Q: What is the starting design, and how does it sit on its target, a DUF6471 domain-containing protein from Pseudomonadota?

Target: MPTQTEWEMKAANLLKAELKRQGVTYAQLAECIGDKEVNVRNKLSRGKFSAAFFIQSLTAIGASTVHLG

Starting antibody Fv: VH: EVQLVESGGGVVQPGGSLRLSCVASGFTFSDYHMNWVRQAPGKGLEWVAFVWRDGSNKYYAESVRGRFTISRDDSKNTVFLQMDSLRPEDTAIYYCAKALPLEGSELGPLQFDHWGQGTLVTVSS VL: QSALTQPASVSGSPGQSITISCTGTSSDVENLLGVSWYRQHPGEAPKAIIFDVSRRASGISNRFSGSKFGNTASLTISGLQAEDEADYYCAAAVNMRRLLFGGGTKVTVL

Structure prediction before any mutation:
């Protein structure tokens, strides 16, 4: 069974992949969600972020769907 | 004091071109995203184009995509709008707008704390 | 016919409060990202009133306040004065690449 850490990294990897697909840097995402770049970097490095942060980030960059596969 | 001064408007025939300029002063121009917003006579505001502070990303309203090009020259504190293939529906006052400071706002790049006085573009045959 | 719907006009007497609504009627704008409000007196450029739903722009009277509930943002002007007579526009982002304005509301002071 995946550990909690493995689930957290899956969530981070989904958002990272979408940022790369959209050509959006961590600095740009931070400016769009009203956060600091270092905070975005830390959240994506560890996968420790809320579902609200995940949804807000995807919405701001214009991603309406994610593929869990 | 923040000031934004647009220029380059005028009368042009359909299919023609114009290049608008907006000269900025009173702030560190290279730290801020810049936008163009237009207003047709007697109508409301319409967002036109946006350039990221470092020039890396440029975005356009669908109505102008492929015809207009936004750019910036930080050495001259100036943002430009190159308008090609102009149509009568492009007739409007064109405003330059300065984005909010970089932190603490949701979608601050698309919120405008200062506006220029505008420059009139008339496209008529 | 803007996806951000505002009433065409709102009126009030001096000293009263009025509220202008801005409703996101499509999936593009129902989240009301980065709501801002702009005032335009006749013949003048727009001027910023409110950012981030509720944060007043520099120099704007505390008679102006903003709020959001569900898919509707509101601008409230208390203590209505003759100088408040103008057109008012809301704006909200679809995402980081696109901004929409409401159709505008003419405020009349009776």
């Amino acid at each position: 069974m995946p550990t909690q850490t493995e689930w957290e990294m899956k969530a981070a990897n989904l958002l990272k992949a979408e940022l790369k697909r959209q050509g959006v840097t961590y600095a740009q995402l931070a400016e769009c969600i009203g956060d600091k770049e270092v905070n975005v970097r830390n959240k994506l490095s560890r996968g420790k972020f809320s579902a609200a942060f995940f949804i807000q980030s995807l919405t701001a960059i214009g991603a309406s769907t994610v593929h869990l596969g | 004091e923040v000031q934004l001064v647009e220029s380059g408007g005028g009368v042009v025939q359909p299919g023609g071109s114009l290049r608008l300029s907006c000269v900025a002063s009173g702030f560190t121009f290279s730290d801020y995203h810049m936008n163009w917003v237009r207003q047709a006579p007697g109508k409301g505001l319409e967002w036109v184009a946006f350039v990221w502070r470092d020039g890396s990303n440029k975005y356009y309203a669908e109505s102008v995509r492929g015809r207009f090009t936004i750019s910036r020259d930080d050495s001259k504190n100036t943002v430009f709008l190159q308008m090609d293939s102009l149509r009568p529906e492009d007739t409007a006052i064109y405003y330059c707008a300065k984005a909010l400071p970089l932190e603490g706002s949701e979608l601050g790049p698309l919120q405008f704390d200062h506006w220029g006085q505008g420059t009139l573009v008339t496209v008529s045959s | 016919q803007s996806a951000l719907t505002q009433p065409a006009s709102v009126s009030g007497s001096p000293g009263q409060s009025i509220t202008i609504s801005c409703t996101g009627t499509s999936s593009d704008v129902e989240n009301l990202l980065g709501v801002s409000w702009y005032r335009q007196h006749p013949g003048e450029a727009p001027k910023a009133i409110i950012f981030d739903v509720s944060r007043r722009a520099s120099g704007i009277s505390n008679r102006f306040s903003g709020s959001k509930f569900g898919n509707t943002a509101s601008l409230t002007i208390s203590g209505l004065q003759a100088e408040d007579e103008a057109d008012y526009y809301c704006a909200a982002a679809v995402n980081m690449r696109r901004l929409l304005f409401g159709g505008g509301t003419k405020v009349t002071v009776l």

A: All structures and binding changes here are computed, not measured. H: and L: mark the heavy and light chains, each numbered sequentially; target residues have no prefix.

The heavy chain surrounds the helix carrying Q28, E31 and C32. H:R53 forms a salt bridge with E31, H:W52 lies against Q28 and E31, and CDR-H3 reaches C32 and Q56. The light chain covers T59 to G62, with L:M96 nestled among V24, C32, A60 and I61.

Q: The first variant has E to P at position H:106, L to M at H:107 and E to G at L:30. How does it fare?

A: It is computed to be strongly unfavorable. In CDR-H3, H:E106 originally hydrogen-bonds to Q56 and H:L107 holds C32, while L:E30 in CDR-L1 has no stable partner. The variant has no reliable pose, leaving the cause unclear.

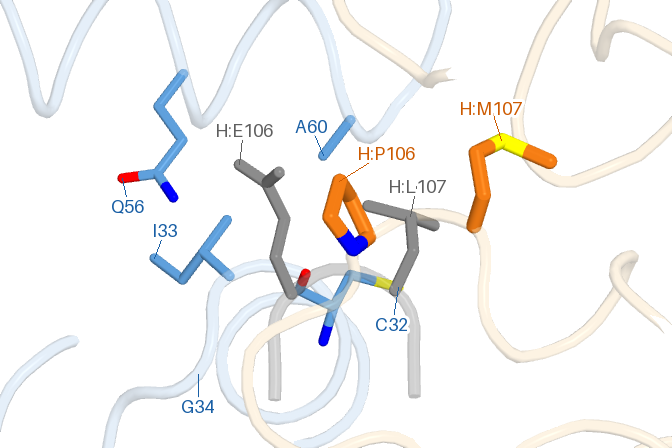
E to P at H:106 and L to M at H:107 near C32 and Q56, with old side chains gray, new ones orange and target residues blue. Only one of the repeated predictions is pictured each time, with dashes for its possible hydrogen bonds; the text goes by what most predictions agree on, which may be fewer bonds.

Q: What about L to H at position H:102, L to I at H:107 and N to M at L:95?

A: The set is computed to be very unfavorable. The parent residues rest against E31, C32 and G62, respectively, and no clear binding mode survives. Isoleucine's branching near the backbone might disturb the hydrogen bond from H:107 to C32.

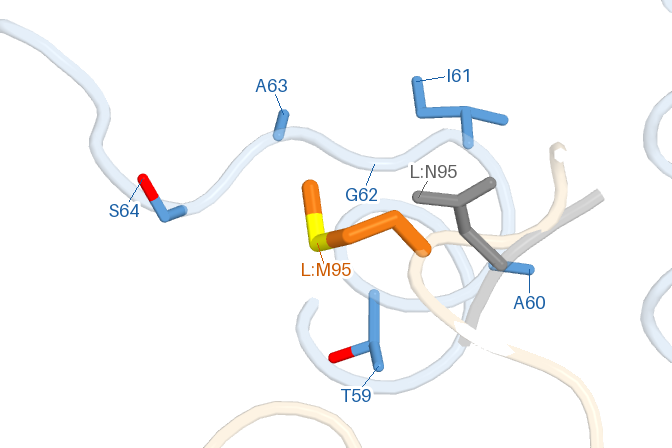
N to M at L:95 near G62, overlaid on the earlier pose.

Q: And S to I at position H:56, G to L at H:104 and P to D at H:109?

A: These are computed to be highly unfavorable, with no dependable placement. Isoleucine cannot keep the hydrogen bond from H:S56 to Q28, leucine adds bulk beside G34, and aspartate may repel E31, which the proline lies against.

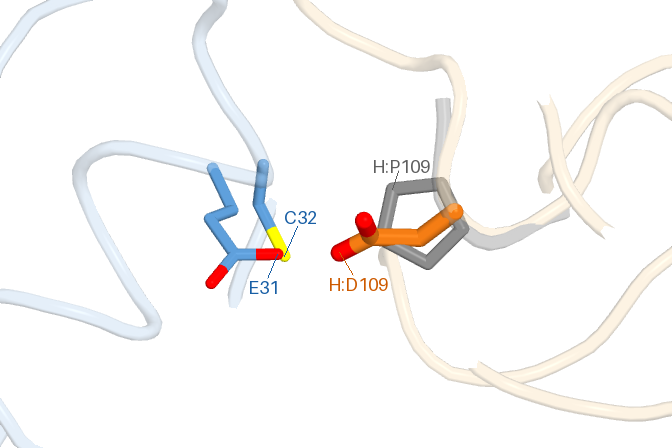
P to D at H:109 near E31 and C32, overlaid on the earlier pose.

Q: What follows from R to G at position H:53, L to F at H:102 and E to G at H:106?

A: The result is computed to be strongly unfavorable, and the pose becomes uncertain. The glycines remove the side chains that bond to E31 and Q56, while phenylalanine enlarges a residue already against E31. Any could contribute.

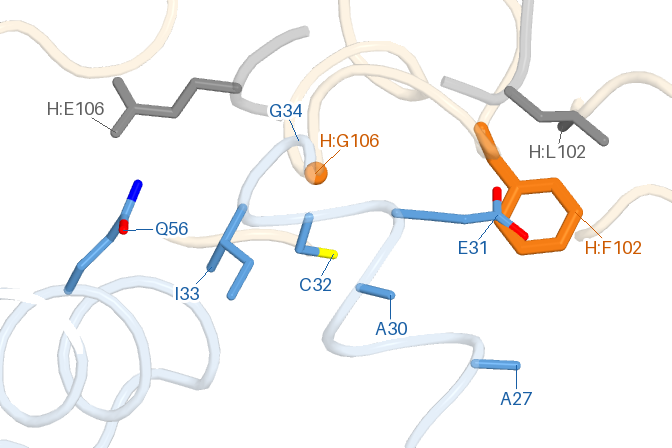
L to F at H:102 and E to G at H:106 near E31 and Q56, overlaid on the earlier pose.

Q: How does N to G at position L:95 do alone?

A: It is computed to be sharply unfavorable. The asparagine sits against G62, and without it no convincing pose emerges. Glycine may both remove that contact and loosen CDR-L3, which also carries L:M96.

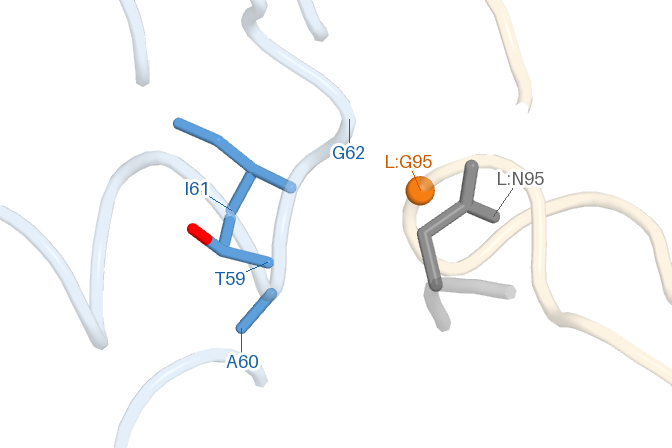
N to G at L:95 near I61 and G62.

Q: What about S to V at position H:105, E to P at H:106 and L to M at H:107?

A: This variant is computed to be favorable and becomes the parent sequence. H:P106 trades the Q56 hydrogen bond for packing against I33 and G34. H:M107 keeps its hold on C32 and reaches A60, suggesting a better nonpolar fit. H:V105, like the serine, only grazes the target, and H:N57 gains a hydrogen bond to Q28. The same proline and methionine appear in the first variant, so the accompanying edits evidently matter.

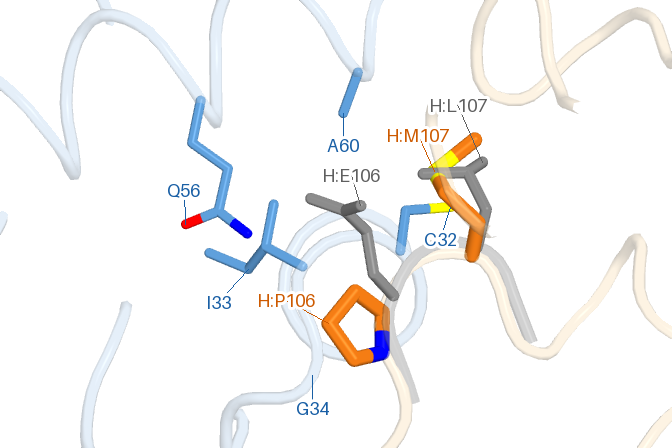
E to P at H:106 and L to M at H:107 near C32, I33, G34 and A60.

Q: And P to F at position H:109?

A: That edit is computed to be favorable and is carried forward. Proline lies against E31, whereas the larger ring also covers C32, and H:M107 gains a backbone hydrogen bond to E31. This closer fit apparently outweighs H:S56 releasing Q28 and L:M96 slipping off A60.

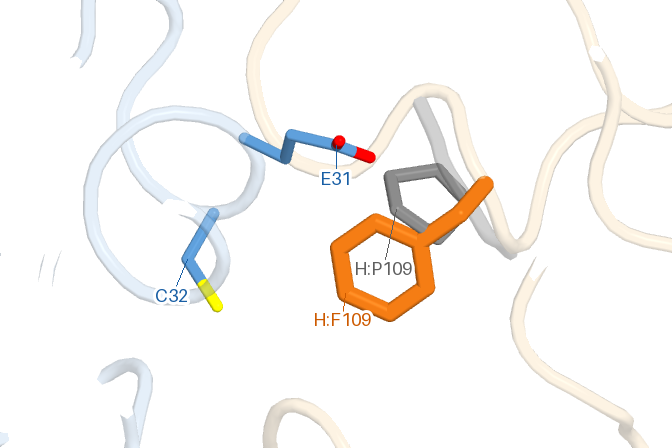
P to F at H:109 near E31 and C32.

Q: What happens with P to Y at position H:106, F to W at H:109 and R to G at L:97?

A: Together they are computed to be very unfavorable, leaving no trustworthy pose. Bigger rings may crowd the stretch from E31 to G34, and glycine forfeits the arginine's hydrogen bonds to Q22 and the I61 backbone.

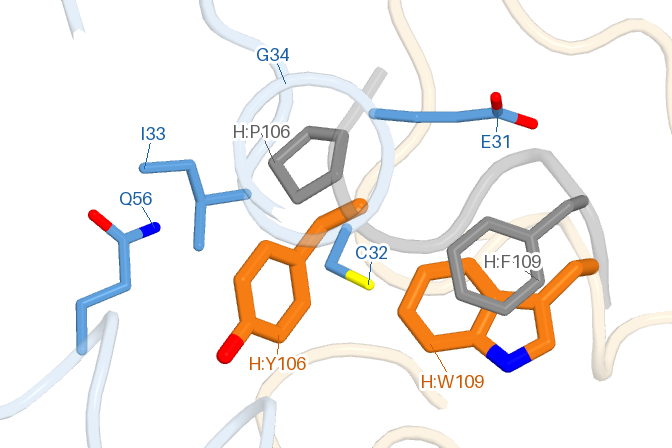
P to Y at H:106 and F to W at H:109 near E31 to G34.

Q: How about N to E at position H:57, L to M at H:102 and P to L at H:106?

A: The combination is computed to be unfavorable. H:E57 only brushes Q28, losing the hydrogen bond, while H:M102 still meets E31. H:L106 keeps I33 but exchanges G34 for Q56. H:G104 gains a backbone bond to G34 as H:M107 loses its own to E31, so the loop may sit less well.

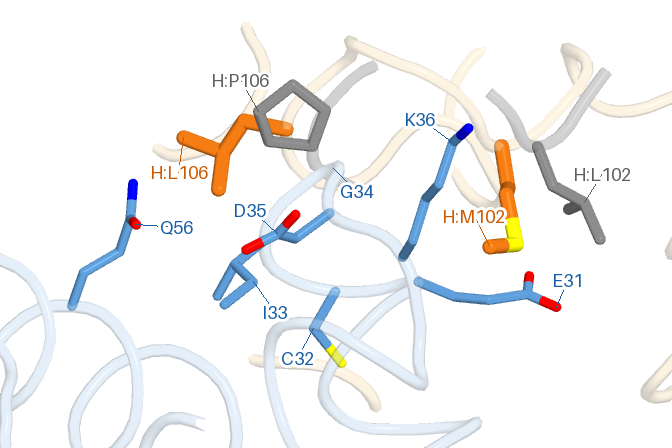
L to M at H:102 and P to L at H:106 near E31, I33 and Q56.

Q: And H to S at position H:33, N to D at H:57 and E to G at L:30?

A: These are computed to be favorable, and all enter the parent sequence. H:S33 in CDR-H1 gives up the histidine's hydrogen bond to E31, H:D57 keeps the one to Q28, and L:30 still has no stable partner. The benefit may be indirect: H:S56 regains Q28, L:N31 meets T59 and L:L33 reaches A60, though H:M107 leaves it. No single edit can be credited.

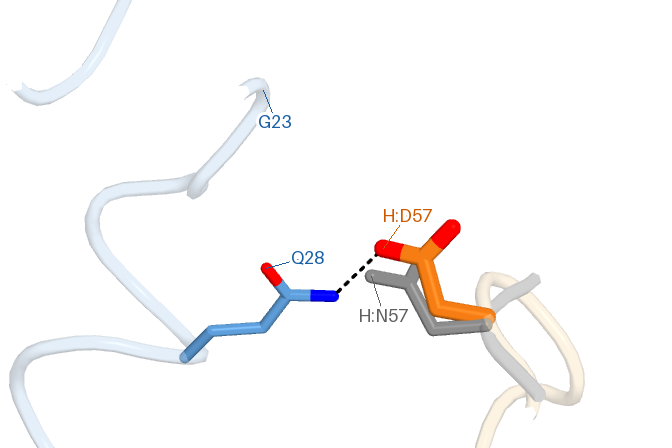
N to D at H:57 near Q28.

Q: What about R to Y at position H:53, G to Y at H:108 and M to V at L:96?

A: They are computed to be strongly unfavorable, with the placement unresolved. The tyrosines remove the E31 salt bridge and add bulk where glycine skims E31. Valine is probably too short to fill the methionine's nonpolar site.

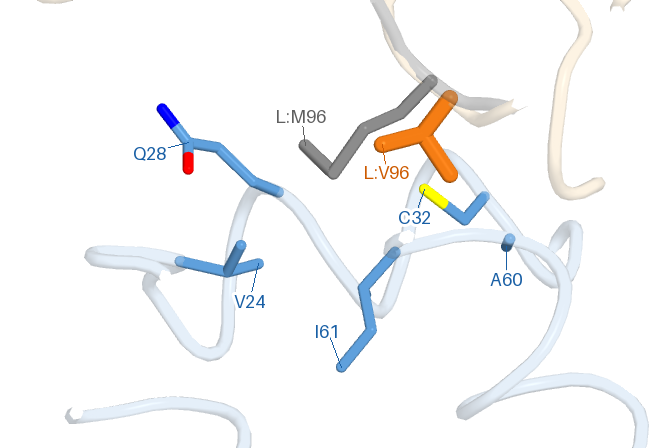
M to V at L:96 near V24, C32, A60 and I61, overlaid on the earlier pose.

Q: How do S to D at position H:56, M to T at H:107 and F to V at H:109 fare?

A: This set is computed to be highly unfavorable and yields no clear pose. Smaller, branched side chains probably cover E31 and C32 poorly, and the serine bonded to Q28 becomes a negative charge next to H:D57.

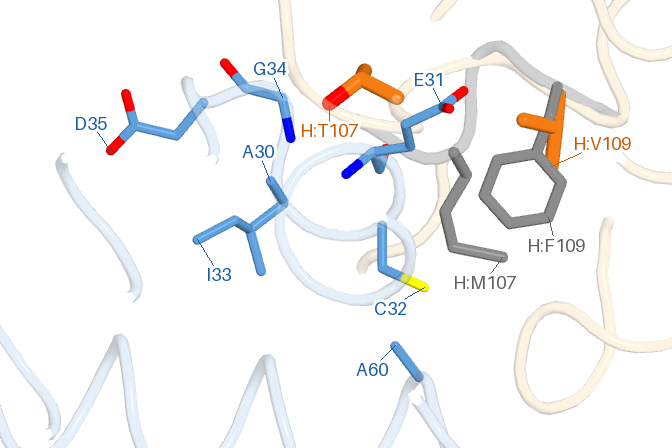
M to T at H:107 and F to V at H:109 near E31 and C32, overlaid on the earlier pose.

Q: And L to G at position L:33?

A: It is computed to be unfavorable. Glycine loses the leucine's packing on T59 and A60, L:N31 leaves T59, and L:M96 loses some packing against Q28 and A60. L:L32 and H:M107 move in on T59 and A60, apparently without making up the difference.

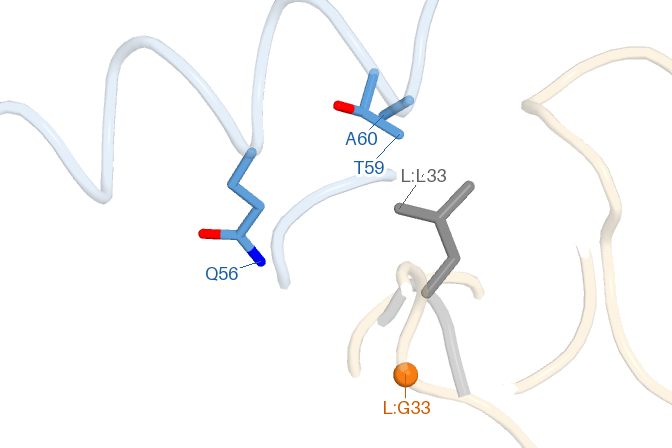
L to G at L:33 near T59 and A60.

Q: What comes of M to F at position H:107, F to P at H:109 and G to E at L:30?

A: The variant is computed to be very unfavorable. The binder shifts: H:F107 still touches C32 but lacks the backbone bonds to E31 and C32, while H:P109 loses contact and L:30 still has none. H:L102, L:N31 and L:L33 also shed contacts, suggesting a disturbance across both chains.

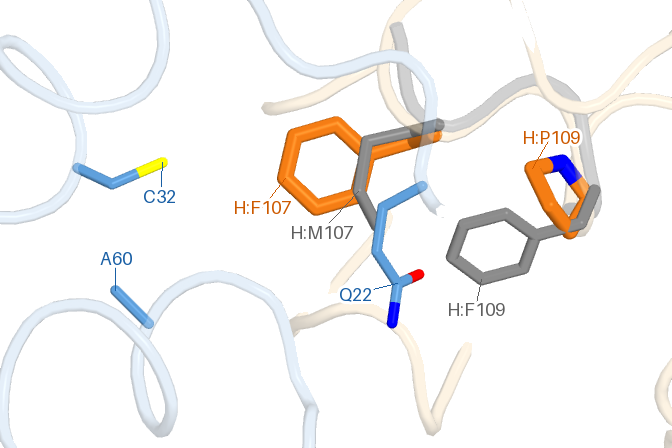
M to F at H:107 and F to P at H:109 near C32, with the old binder overlaid on the new pose.

Q: What about W to Y at position H:52, G to D at H:104 and M to L at L:96?

A: These are computed to be sharply unfavorable, without a reliable pose. Tyrosine offers Q28 and E31 less surface, aspartate adds charge beside G34, and branched leucine may not fit between V24 and I61 as flexible methionine does.

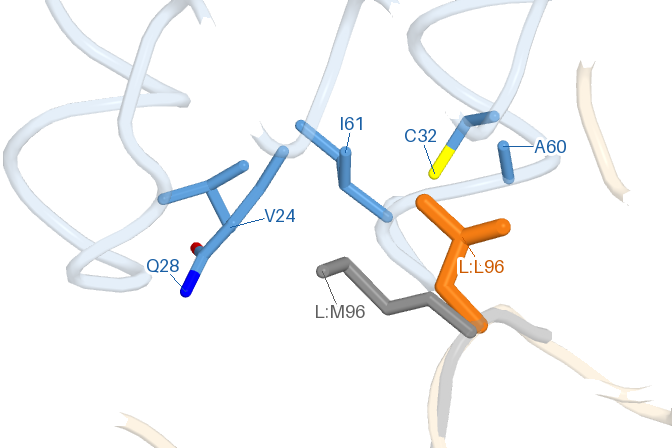
M to L at L:96 near V24, C32 and I61, overlaid on the earlier pose.

Q: And S to I at position H:56, V to L at L:94 and R to K at L:97?

A: The change is computed to be unfavorable. H:I56 loses the Q28 hydrogen bond, and L:L94, like valine, only skims T59. L:K97 still bonds to Q22 but loses the backbone bonds to Q22 and I61, plausibly because lysine lacks arginine's broad array of donors.

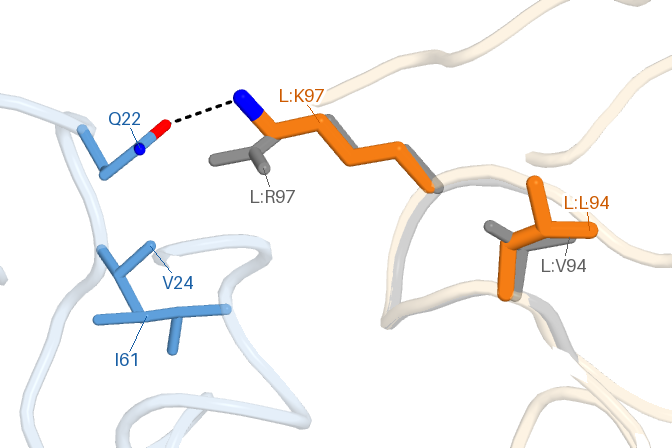
R to K at L:97 and V to L at L:94, with Q22, V24 and I61.

Q: Which design is best overall?

A: The current parent sequence, predicted to bind far better than the start, with a confidently modelled interface. Its new residues are H:S33, H:D57, H:V105, H:P106, H:M107, H:F109 and L:G30.

Final design: VH: EVQLVESGGGVVQPGGSLRLSCVASGFTFSDYSMNWVRQAPGKGLEWVAFVWRDGSDKYYAESVRGRFTISRDDSKNTVFLQMDSLRPEDTAIYYCAKALPLEGVPMGFLQFDHWGQGTLVTVSS VL: QSALTQPASVSGSPGQSITISCTGTSSDVGNLLGVSWYRQHPGEAPKAIIFDVSRRASGISNRFSGSKFGNTASLTISGLQAEDEADYYCAAAVNMRRLLFGGGTKVTVL

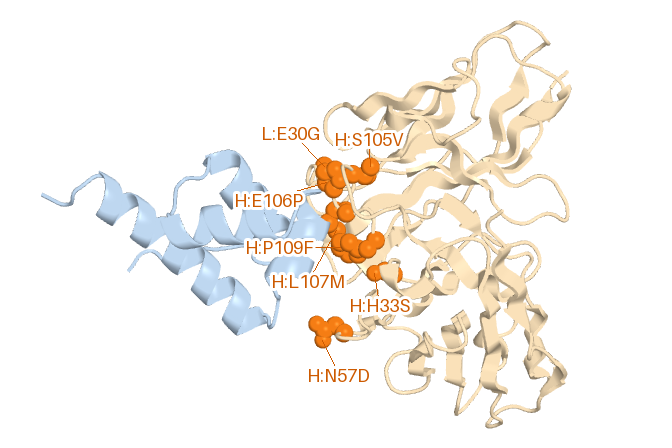
The final complex, with the target pale blue, the binder pale orange and changed side chains as orange spheres.

Q: What does this target want from a binder?

A: The predictions favor close packing from E31 to I33, with proline at H:106, methionine at H:107 and phenylalanine at H:109. Around it, they favor H:R53's positive charge at E31, H:W52's broad ring, and short polar residues at H:56 and H:57 for Q28. On the light chain, they favor flexible, nonpolar L:M96, L:L33 over T59 and A60, L:N95 against G62, and L:R97 bonding to Q22 and I61.

They disfavor glycine at L:33 or L:95. Branched residues at H:107 or L:96, and acid or bulk at H:104, also look risky, though that evidence comes only from combined edits.